Designing an antibody Fv against a bacterial HIT domain-containing protein

Target, a bacterial HIT domain-containing protein: MRYPCTFCQIVSGETKAEIVYEDDEVLVFRNRLDWVPVMLLVIPKQHVTQEELWRDMGRVGEIAVRMGQEHCPKGFRLVSNFGLEALQSQEHGHVHVLGGAFLGEYA

Starting antibody Fv: VH: QVQLVQSGAEVKKPGSSVKVSCKASGGSFDKSSIHWVRQAPGQGLEWIGRIYPDSGYTNYNQKFKGRATITADKSTSTAYMELSSLRSEDTAVYYCARLQIGLGFVFVYWGQGTLVTVSS VL: QIQLTQSPSSLSASVGDRVTITCSASSSVNNIYWYQQKPGKAPKAWIYYTSKLLSGVPSRFSGSGSGTDYTLTISSLQPEDFATYYCQQAKLRTYTFGGGTKVEIK

Modelled complex:
């Protein structure tokens, strides 16, 4: 028995999320955390790891940039967390889009 | 109601190229990819590639990279697949197909197929 | 690229028989999709997300599996089930099909 993937449940509709964009391969929804005015999650609908996603960003990369441009015209940051010390909480590949405010220095 | 209508059958000589069209109606043309799948006589299904018409983003089966070119014209809601350097092994029915959002990655909508015959 | 191997390549069975078709992936996939194809026609989507039936698909059809091993089962074969069945996967933005299983009714 595999443990359920929260992002797969959002893709299937079993778990609700505020959907911002959807096509046949990519889903974008608002993050529950609100550190900045725009905090989106861009995910492939296919369950892949962060490493598999970043090997070939494809449509996901294209949509991540589009979401940043549309929602954060003054600038945005794209972030993917890898591993425990970077606070990766989901194995399903994803990209955060952050913006709508001055983001400051890294870490 | 999504419908996919393809161009007619073609007979080609080895070494030439063929371009098959697929006109889409119904549904959102720009939010769904258009895929090409072929089937040689008596054989199974083979994915060639796909395009997202809104950006022109494409992916190809490695087997066809360099020979297949998929394009789309948003103004006519039509996708095209061109296959160059044809060989007798390229004789097949060529289908266009689309996914349905919400059903994962299954091809729900298929064109009627276009027979391409490559013979000397 | 993930390869799918279907077994058997063909079979003959009697009306009422239980039929099982297997689809094995060269590496783990998340879901398998199934198609029914009759001669001279385009494939029809049959099962999505491994086990969910497309609208209009009879309940005698079922799908199951995980990882690398998947099955399509017909619990009681009917004459209209004569067709070729294909499995398909889409991991890593590449789409691959199994070689097909031709089902013939005795």
């Amino acid at each position: 028995m595999r443990y359920p993937c929260t992002f797969c449940q959002i893709v299937s509709g079993e778990t609700k999320a505020e959907i911002v964009y959807e096509d046949d391969e990519v889903l974008v929804f608002r993050n529950r955390l609100d550190w900045v005015p725009v905090m989106l999650l861009v995910i492939p609908k296919q369950h892949v790891t962060q490493e598999e996603l970043w090997r070939d960003m494809g449509r996901v990369g294209e949509i991540a940039v589009r979401m940043g441009q549309e929602h954060c015209p003054k600038g945005f940051r794209l972030v993917s967390n890898f591993g425990l010390e970077a606070l990766q909480s989901q194995e399903h590949g994803h990209v955060h889009v952050l913006g709508g405010a001055f983001l400051g220095e890294y870490a | 109601q999504v419908q996919l209508v393809q161009s007619g059958a073609e007979v080609k000589k080895p070494g030439s190229s063929v371009k098959v069209s697929c006109k889409a109606s119904g549904g959102s043309f720009d939010k769904s990819s258009i895929h090409w799948v072929r089937q040689a006589p008596g054989q199974g299904l083979e994915w060639i590639g796909r395009i997202y018409p809104d950006s022109g983003y494409t992916n190809y089966n490695q087997k066809f990279k360099g020979r297949a070119t998929i394009t789309a014209d948003k103004s006519t809601s039509t996708a095209y697949m061109e296959l160059s350097s044809l060989r007798s092994e390229d004789t097949a029915v060529y289908y266009c197909a689309r996914l349905q959002i919400g059903l994962g990655f299954v091809f729900v909508y298929w064109g009627q197929g276009t027979l391409v015959t490559v013979s000397s | 690229q993930i390869q799918l191997t279907q077994s058997p390549s063909s079979l003959s069975a009697s009306v009422g028989d239980r039929v099982t078709i297997t689809c094995s992936a060269s590496s783990s996939v998340n879901n398998i999709y199934w198609y029914q194809q009759k001669p001279g026609k385009a494939p029809k989507a049959w099962i999505y997300y491994t086990s969910k039936l497309l609208s209009g698909v009879p309940s005698r059809f079922s799908g199951s599996g995980s990882g690398t091993d998947y099955t399509l089962t017909i619990s009681s074969l009917q004459p209209e089930d004569f067709a070729t069945y294909y499995c398909q996967q889409a991991k890593l933005r590449t789409y691959t099909f199994g070689g097909g299983t031709k089902v013939e009714i005795k």

The site includes an acidic stretch, E22 to E25, beside Y21; a segment from P44 to V48; and a partly helical region from E52 to R66 that mixes acids with arginines. Binder residues carry H: for the heavy chain or L: for the light chain, and target residues have no prefix. Numbering runs sequentially along each chain and follows no antibody scheme.

Every structure and binding outcome here comes from computation, not experiment. Each variant is built on and compared with the working design, the best so far, which is initially the starting Fv.

1. The replacements H:L99→H, H:F105→Q and L:K91→H come together. In CDR-H3, H:L99 rests against D24 and H:F105 against E25, K45 and Q46; in CDR-L3, L:K91 touches Q46. Predicted binding is essentially unchanged, and the working design stays. H:H99 still meets D24, H:Q105 hydrogen-bonds to the D24 backbone, and L:H91 only grazes the target. New polar contacts may offset the lost packing.

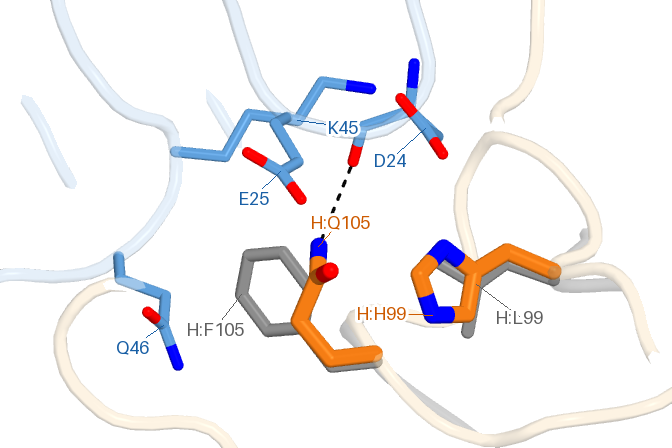
H:F105→Q and H:L99→H, with old side chains in gray, new ones in orange, and target residues D24, E25, K45 and Q46 in blue. The close-ups each come from a single predicted structure, whose polar contacts are dashed; only those that persist from model to model count as bonds in the text.

2. H:F105→I exchanges the ring lying against E25, K45 and Q46 for a branched aliphatic group. The variant is expected to be a far weaker binder and is dropped. No reliable pose emerges, so its contacts are unknown. Since glutamine is tolerated here in variant 1, the trouble may be branching near the backbone more than loss of the ring.

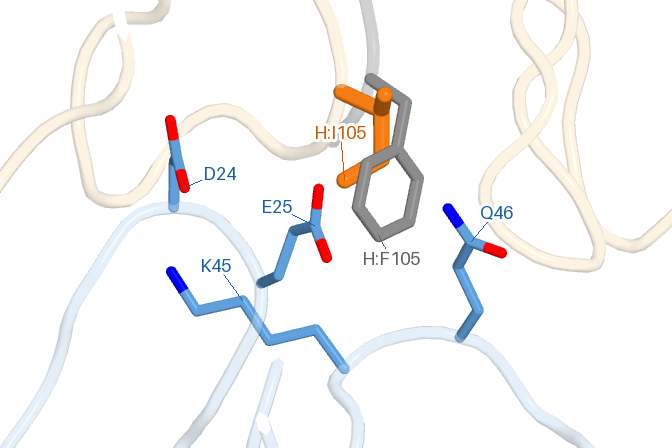
H:F105→I beside target residues D24, E25, K45 and Q46.

3. H:K31→R alters a CDR-H1 lysine that only brushes E22, D23 and D24. Expected affinity holds about level, so the lysine stays. The arginine hydrogen-bonds to the E22 backbone, and its main chain bonds with that of D24. However, H:Y52 and H:F105 lose their packing against E25, which may cancel the gain.

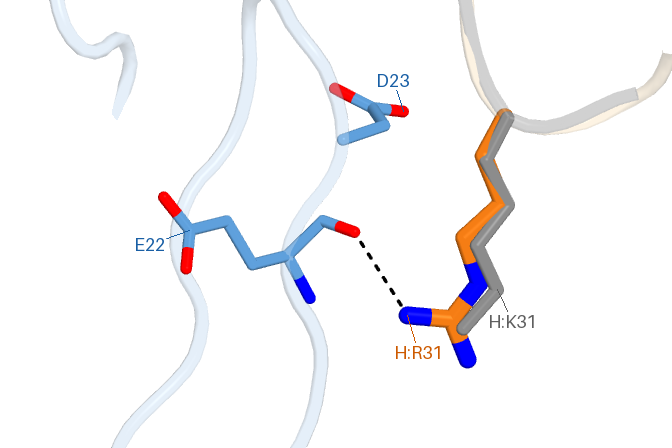
H:K31→R beside target residues E22 and D23.

4. L:R93→S shortens a CDR-L3 residue that lies against D56, forms a salt bridge with it and hydrogen-bonds to its backbone. The replacement is predicted to boost binding and enters the working design. Serine merely skims E25, and some heavy-chain contacts with D24 disappear, so the contacts do not explain the gain. Possibly the long, charged arginine costs more to immobilize and desolvate than its salt bridge returns.

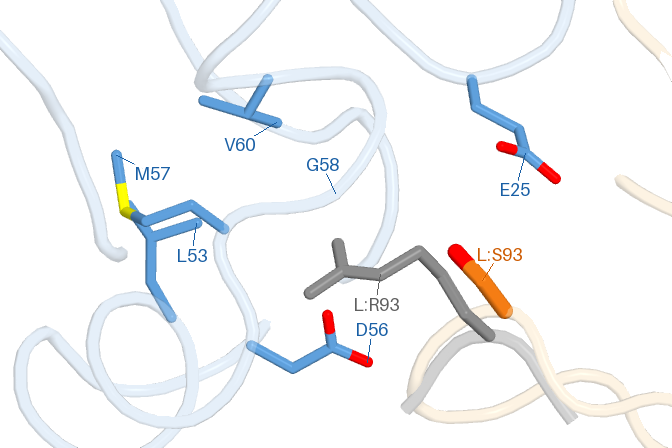
L:R93→S with target residues including E25, L53, D56 and G58.

5. H:K31→R is now paired with H:I34→T. The lysine lightly touches D23 and D24, while the isoleucine has no lasting target contact. In silico the pair performs much like the working design, and neither is kept. H:R31 settles against Y21 and H:T34 stays off the target, suggesting that the added contact is worth little in this setting.

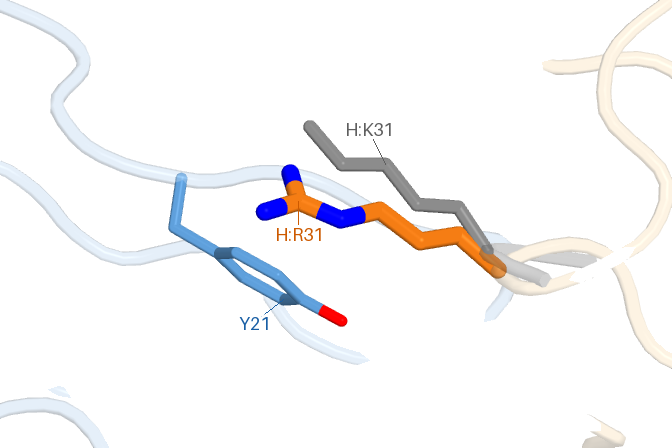
H:K31→R beside target residue Y21.

6. H:Y52→Q replaces a CDR-H2 tyrosine that nestles against D23, E25 and R59 and hydrogen-bonds to E25. This is expected to reduce affinity, so tyrosine remains. Glutamine retains only the R59 contact, and the side-chain hydrogen bond of H:S33 shifts from D24 to E25. A flexible amide probably cannot span the acidic loop and the helix as the broad, hydroxyl-tipped ring does.

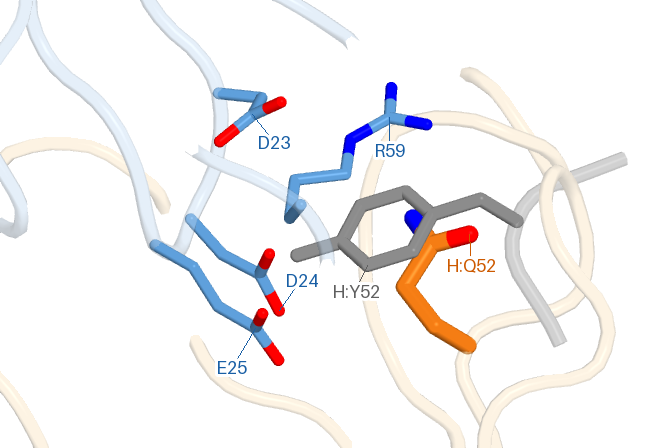
H:Y52→Q among target residues D23, D24, E25 and R59.

7. This variant combines H:L99→Y, H:I101→P and L:Y95→I. Beforehand, H:L99 touches D24, H:I101 lies along E22 and D23, and L:Y95 hydrogen-bonds to E25. The result is a comparable predicted binder and is not adopted. H:Y99 keeps the D24 contact, while the other two positions let go of the target. Contacts gained by H:Y52, H:Y57 and L:K91 may compensate.

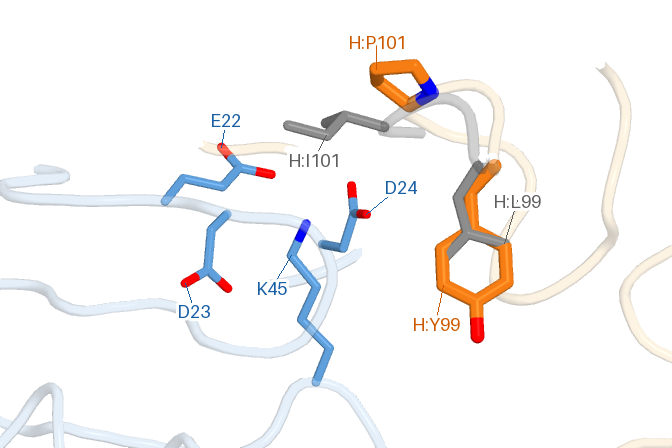
H:I101→P and H:L99→Y with target residues E22, D23, D24 and K45.

8. H:S33→H changes a CDR-H1 serine that hydrogen-bonds to D24 through both backbone and side chain. It is predicted to diminish binding sharply and is discarded. The complex cannot be modelled with confidence. A plausible reading is that the small hydroxyl fits closely against the carboxylate, leaving no room for an imidazole ring.

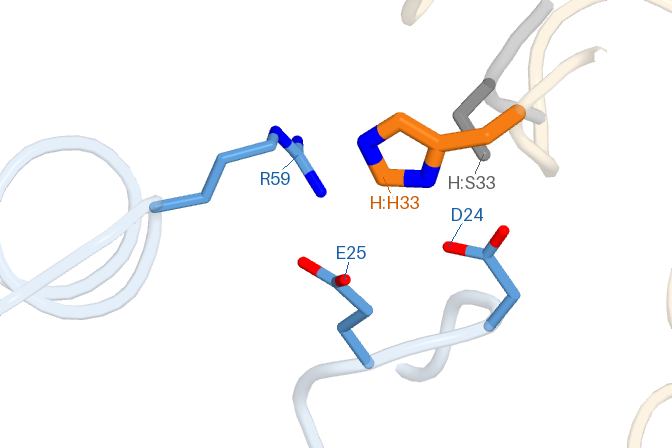
H:S33→H near target residues D24, E25 and R59.

9. H:Y52→W, H:D54→Y and H:I101→E are made together. H:Y52 contacts D23, E25 and R59, H:D54 forms salt bridges with R59 and R66, and H:I101 touches E22 and D23. The variant underperforms severely in silico and is set aside, with no dependable pose to inspect. Added bulk, lost salt bridges and a new negative charge beside the acidic stretch could each contribute, but their effects cannot be separated.

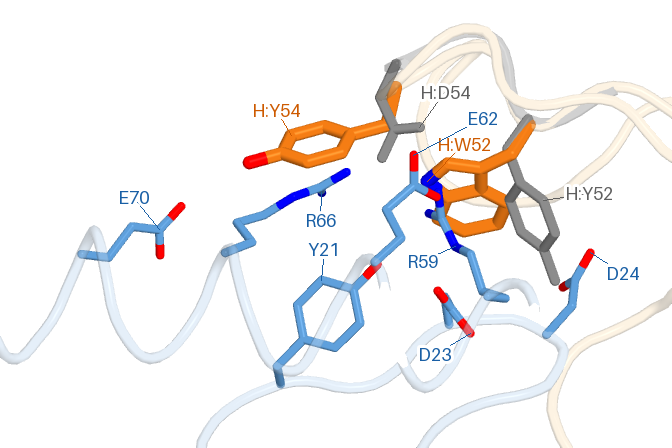
H:Y52→W and H:D54→Y, laid onto the working design's pose, with target residues including D23, D24, R59 and R66.

10. H:F105→Q, on its own, removes the ring that meets E25, K45 and Q46. Little change in affinity is expected, and phenylalanine is retained. Glutamine still reaches Q46 and adds a hydrogen bond to the D24 backbone. Taken with variants 1 and 2, this suggests that shape and reach matter more here than hydrophobicity.

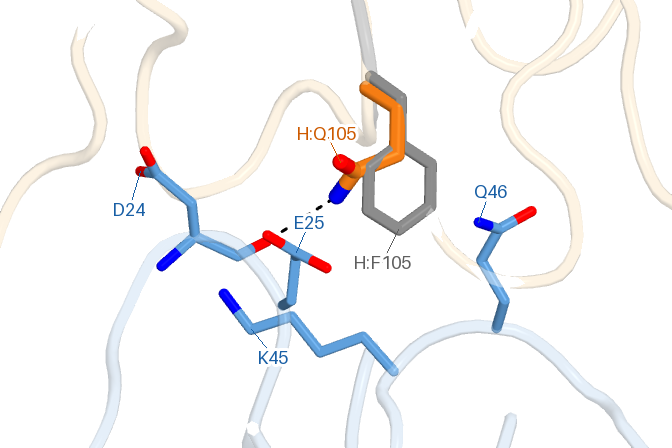
H:F105→Q with target residues D24, E25, K45 and Q46.

11. This variant carries H:S28→N, H:K31→R and L:A90→H. H:S28 makes no persistent contact, H:K31 brushes D23 and D24, and the L:A90 backbone hydrogen-bonds to Q46. The combination is expected to enhance affinity and becomes the working design. H:N28 stays off the target, H:R31 leans on Y21 and bonds to the E22 backbone, and L:H90 adds packing against E25 and Q46. Nearby, L:L92 gains contacts with Q46, V48 and D56. Since H:K31→R brings no clear gain in variants 3 and 5, a better-seated CDR-L3 is a plausible cause, though no single replacement can be credited.

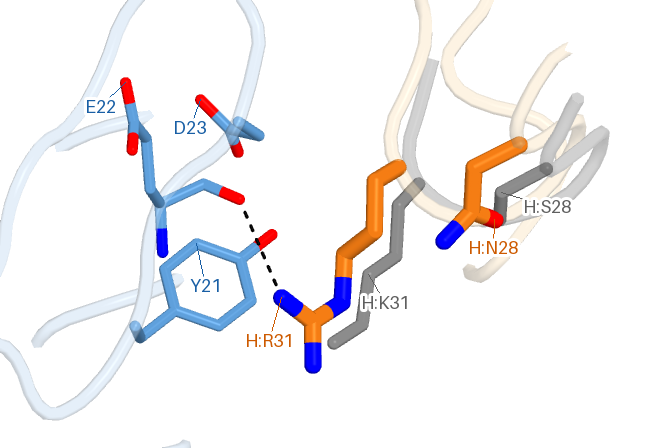
H:K31→R and H:S28→N with target residues Y21, E22 and D23.

12. L:H90→S and L:K91→G shrink neighbouring residues. The histidine touches E25 and Q46, and the lysine now forms a salt bridge with E52. This variant is a better predicted binder, and both replacements are carried forward. L:S90 hydrogen-bonds to Q46 through backbone and hydroxyl, while L:G91 scarcely reaches it. L:N30 also gains a bond to Q46, and L:L92 loses its own but reaches P44. Smaller residues may let the loop settle around Q46, outweighing the lost salt bridge.

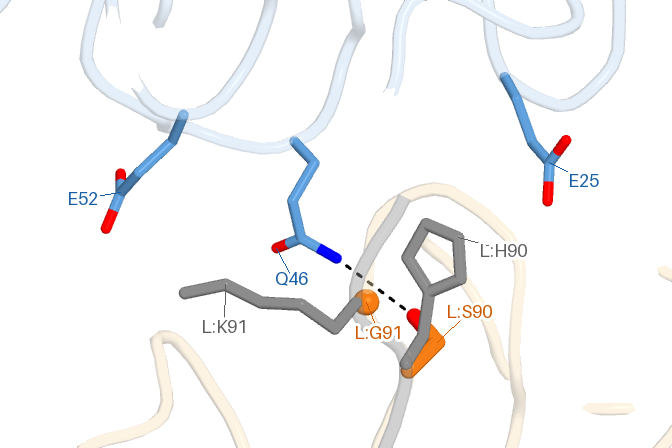
L:H90→S and L:K91→G near target residues E25, Q46 and E52.

13. H:Y57→Q replaces a CDR-H2 ring lying across G58, R59 and E62. Modelled binding hardly moves, and the working design is unchanged. Of those partners glutamine keeps only E62, while H:Y52 gains a bond to the E25 backbone and H:D54 no longer sits close to the like-charged E62. The ring appears dispensable, perhaps because these adjustments make up for it.

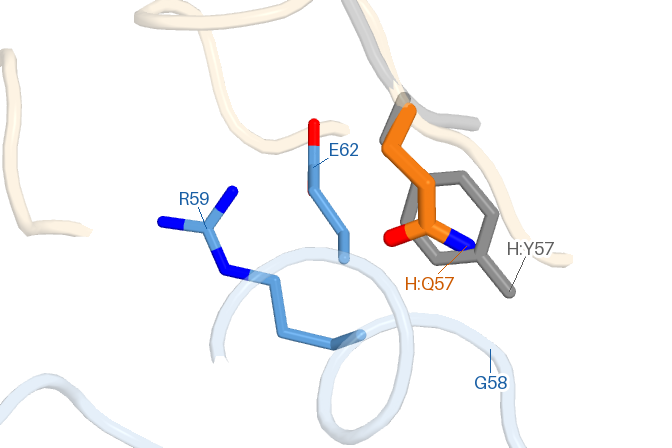
H:Y57→Q beside target residues G58, R59 and E62.

14. H:Y57→R comes with L:L92→G. The tyrosine covers G58, R59 and E62, and the leucine sits against P44, V48 and D56. The pair is expected to reduce affinity greatly and is rejected. H:R57 touches G58 and forms a salt bridge with E62, but L:G92 only grazes E25, and H:R31, H:S55 and H:F105 each lose a contact. Losing the leucine's nonpolar packing is a likely cause, although an arginine near R59 may also be costly.

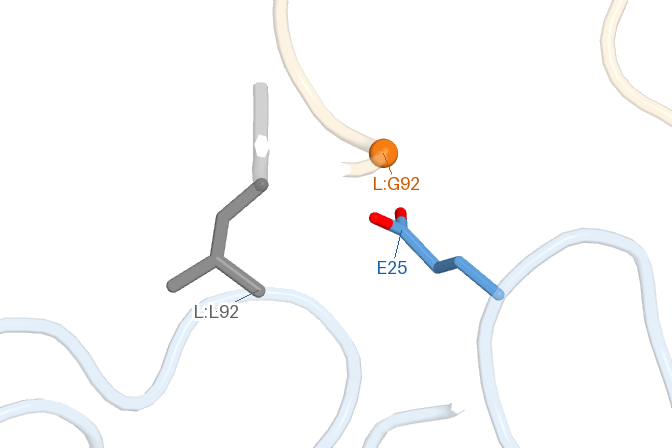
L:L92→G near target residue E25, with the old binder laid onto the new pose.

15. H:Y57→H and L:L92→I alter the same tyrosine, on G58, R59 and E62, and the same leucine, on P44, V48 and D56. A poorer predicted binder results, and it is not kept. Histidine preserves the tyrosine's partners, whereas isoleucine holds V48 but trades P44 and D56 for L53. This points toward a preference for leucine's shape, although neither replacement is tested alone.

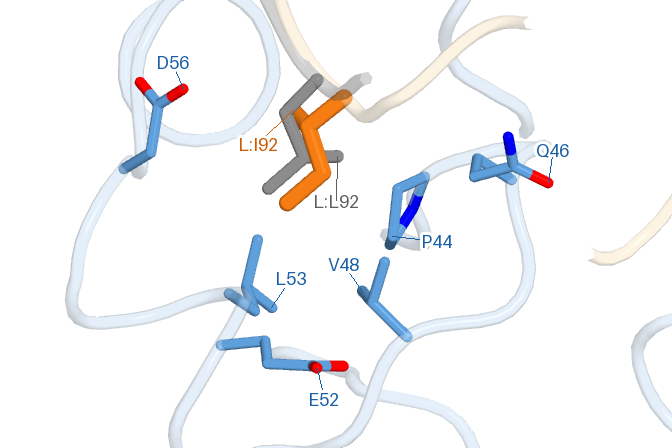
L:L92→I among target residues including P44, V48, L53 and D56.

The best design overall is variant 12, which is expected to be a far stronger binder than the starting Fv. It carries H:S28→N, H:K31→R, L:A90→S, L:K91→G and L:R93→S.

Final sequence: VH: QVQLVQSGAEVKKPGSSVKVSCKASGGNFDRSSIHWVRQAPGQGLEWIGRIYPDSGYTNYNQKFKGRATITADKSTSTAYMELSSLRSEDTAVYYCARLQIGLGFVFVYWGQGTLVTVSS VL: QIQLTQSPSSLSASVGDRVTITCSASSSVNNIYWYQQKPGKAPKAWIYYTSKLLSGVPSRFSGSGSGTDYTLTISSLQPEDFATYYCQQSGLSTYTFGGGTKVEIK

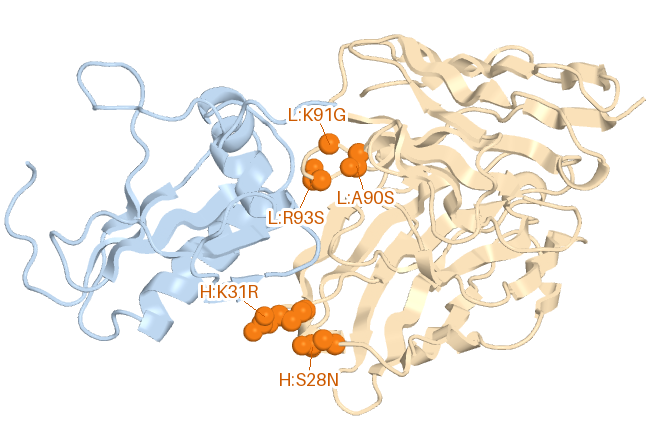
The whole final complex, with the target in pale blue, the binder in pale orange, and side chains that differ from the start as orange spheres.

On the heavy chain, the predictions favor keeping the grip on the acidic loop: a small hydrogen-bonding serine at H:33 for D24, and a tyrosine at H:52 spanning D23, E25 and R59. H:R50 pairs with E25, and H:D54 with R59 and R66, though neither is varied alone. H:105 accepts phenylalanine or glutamine, H:57 tyrosine or glutamine, and H:31 lysine or arginine.

On the light chain, they favor a CDR-L3 with small residues at L:90, L:91 and L:93, hydrogen bonds to Q46, and a leucine at L:92 against P44, V48 and D56. They argue against histidine at H:33, glutamine at H:52, isoleucine at H:105 and, less certainly, replacing L:L92 or combining larger rings at H:52 and H:54 with an acid at H:101. Charged as this site is, salt bridges alone are a poor guide, since two of the steps that improve predicted binding each give one up.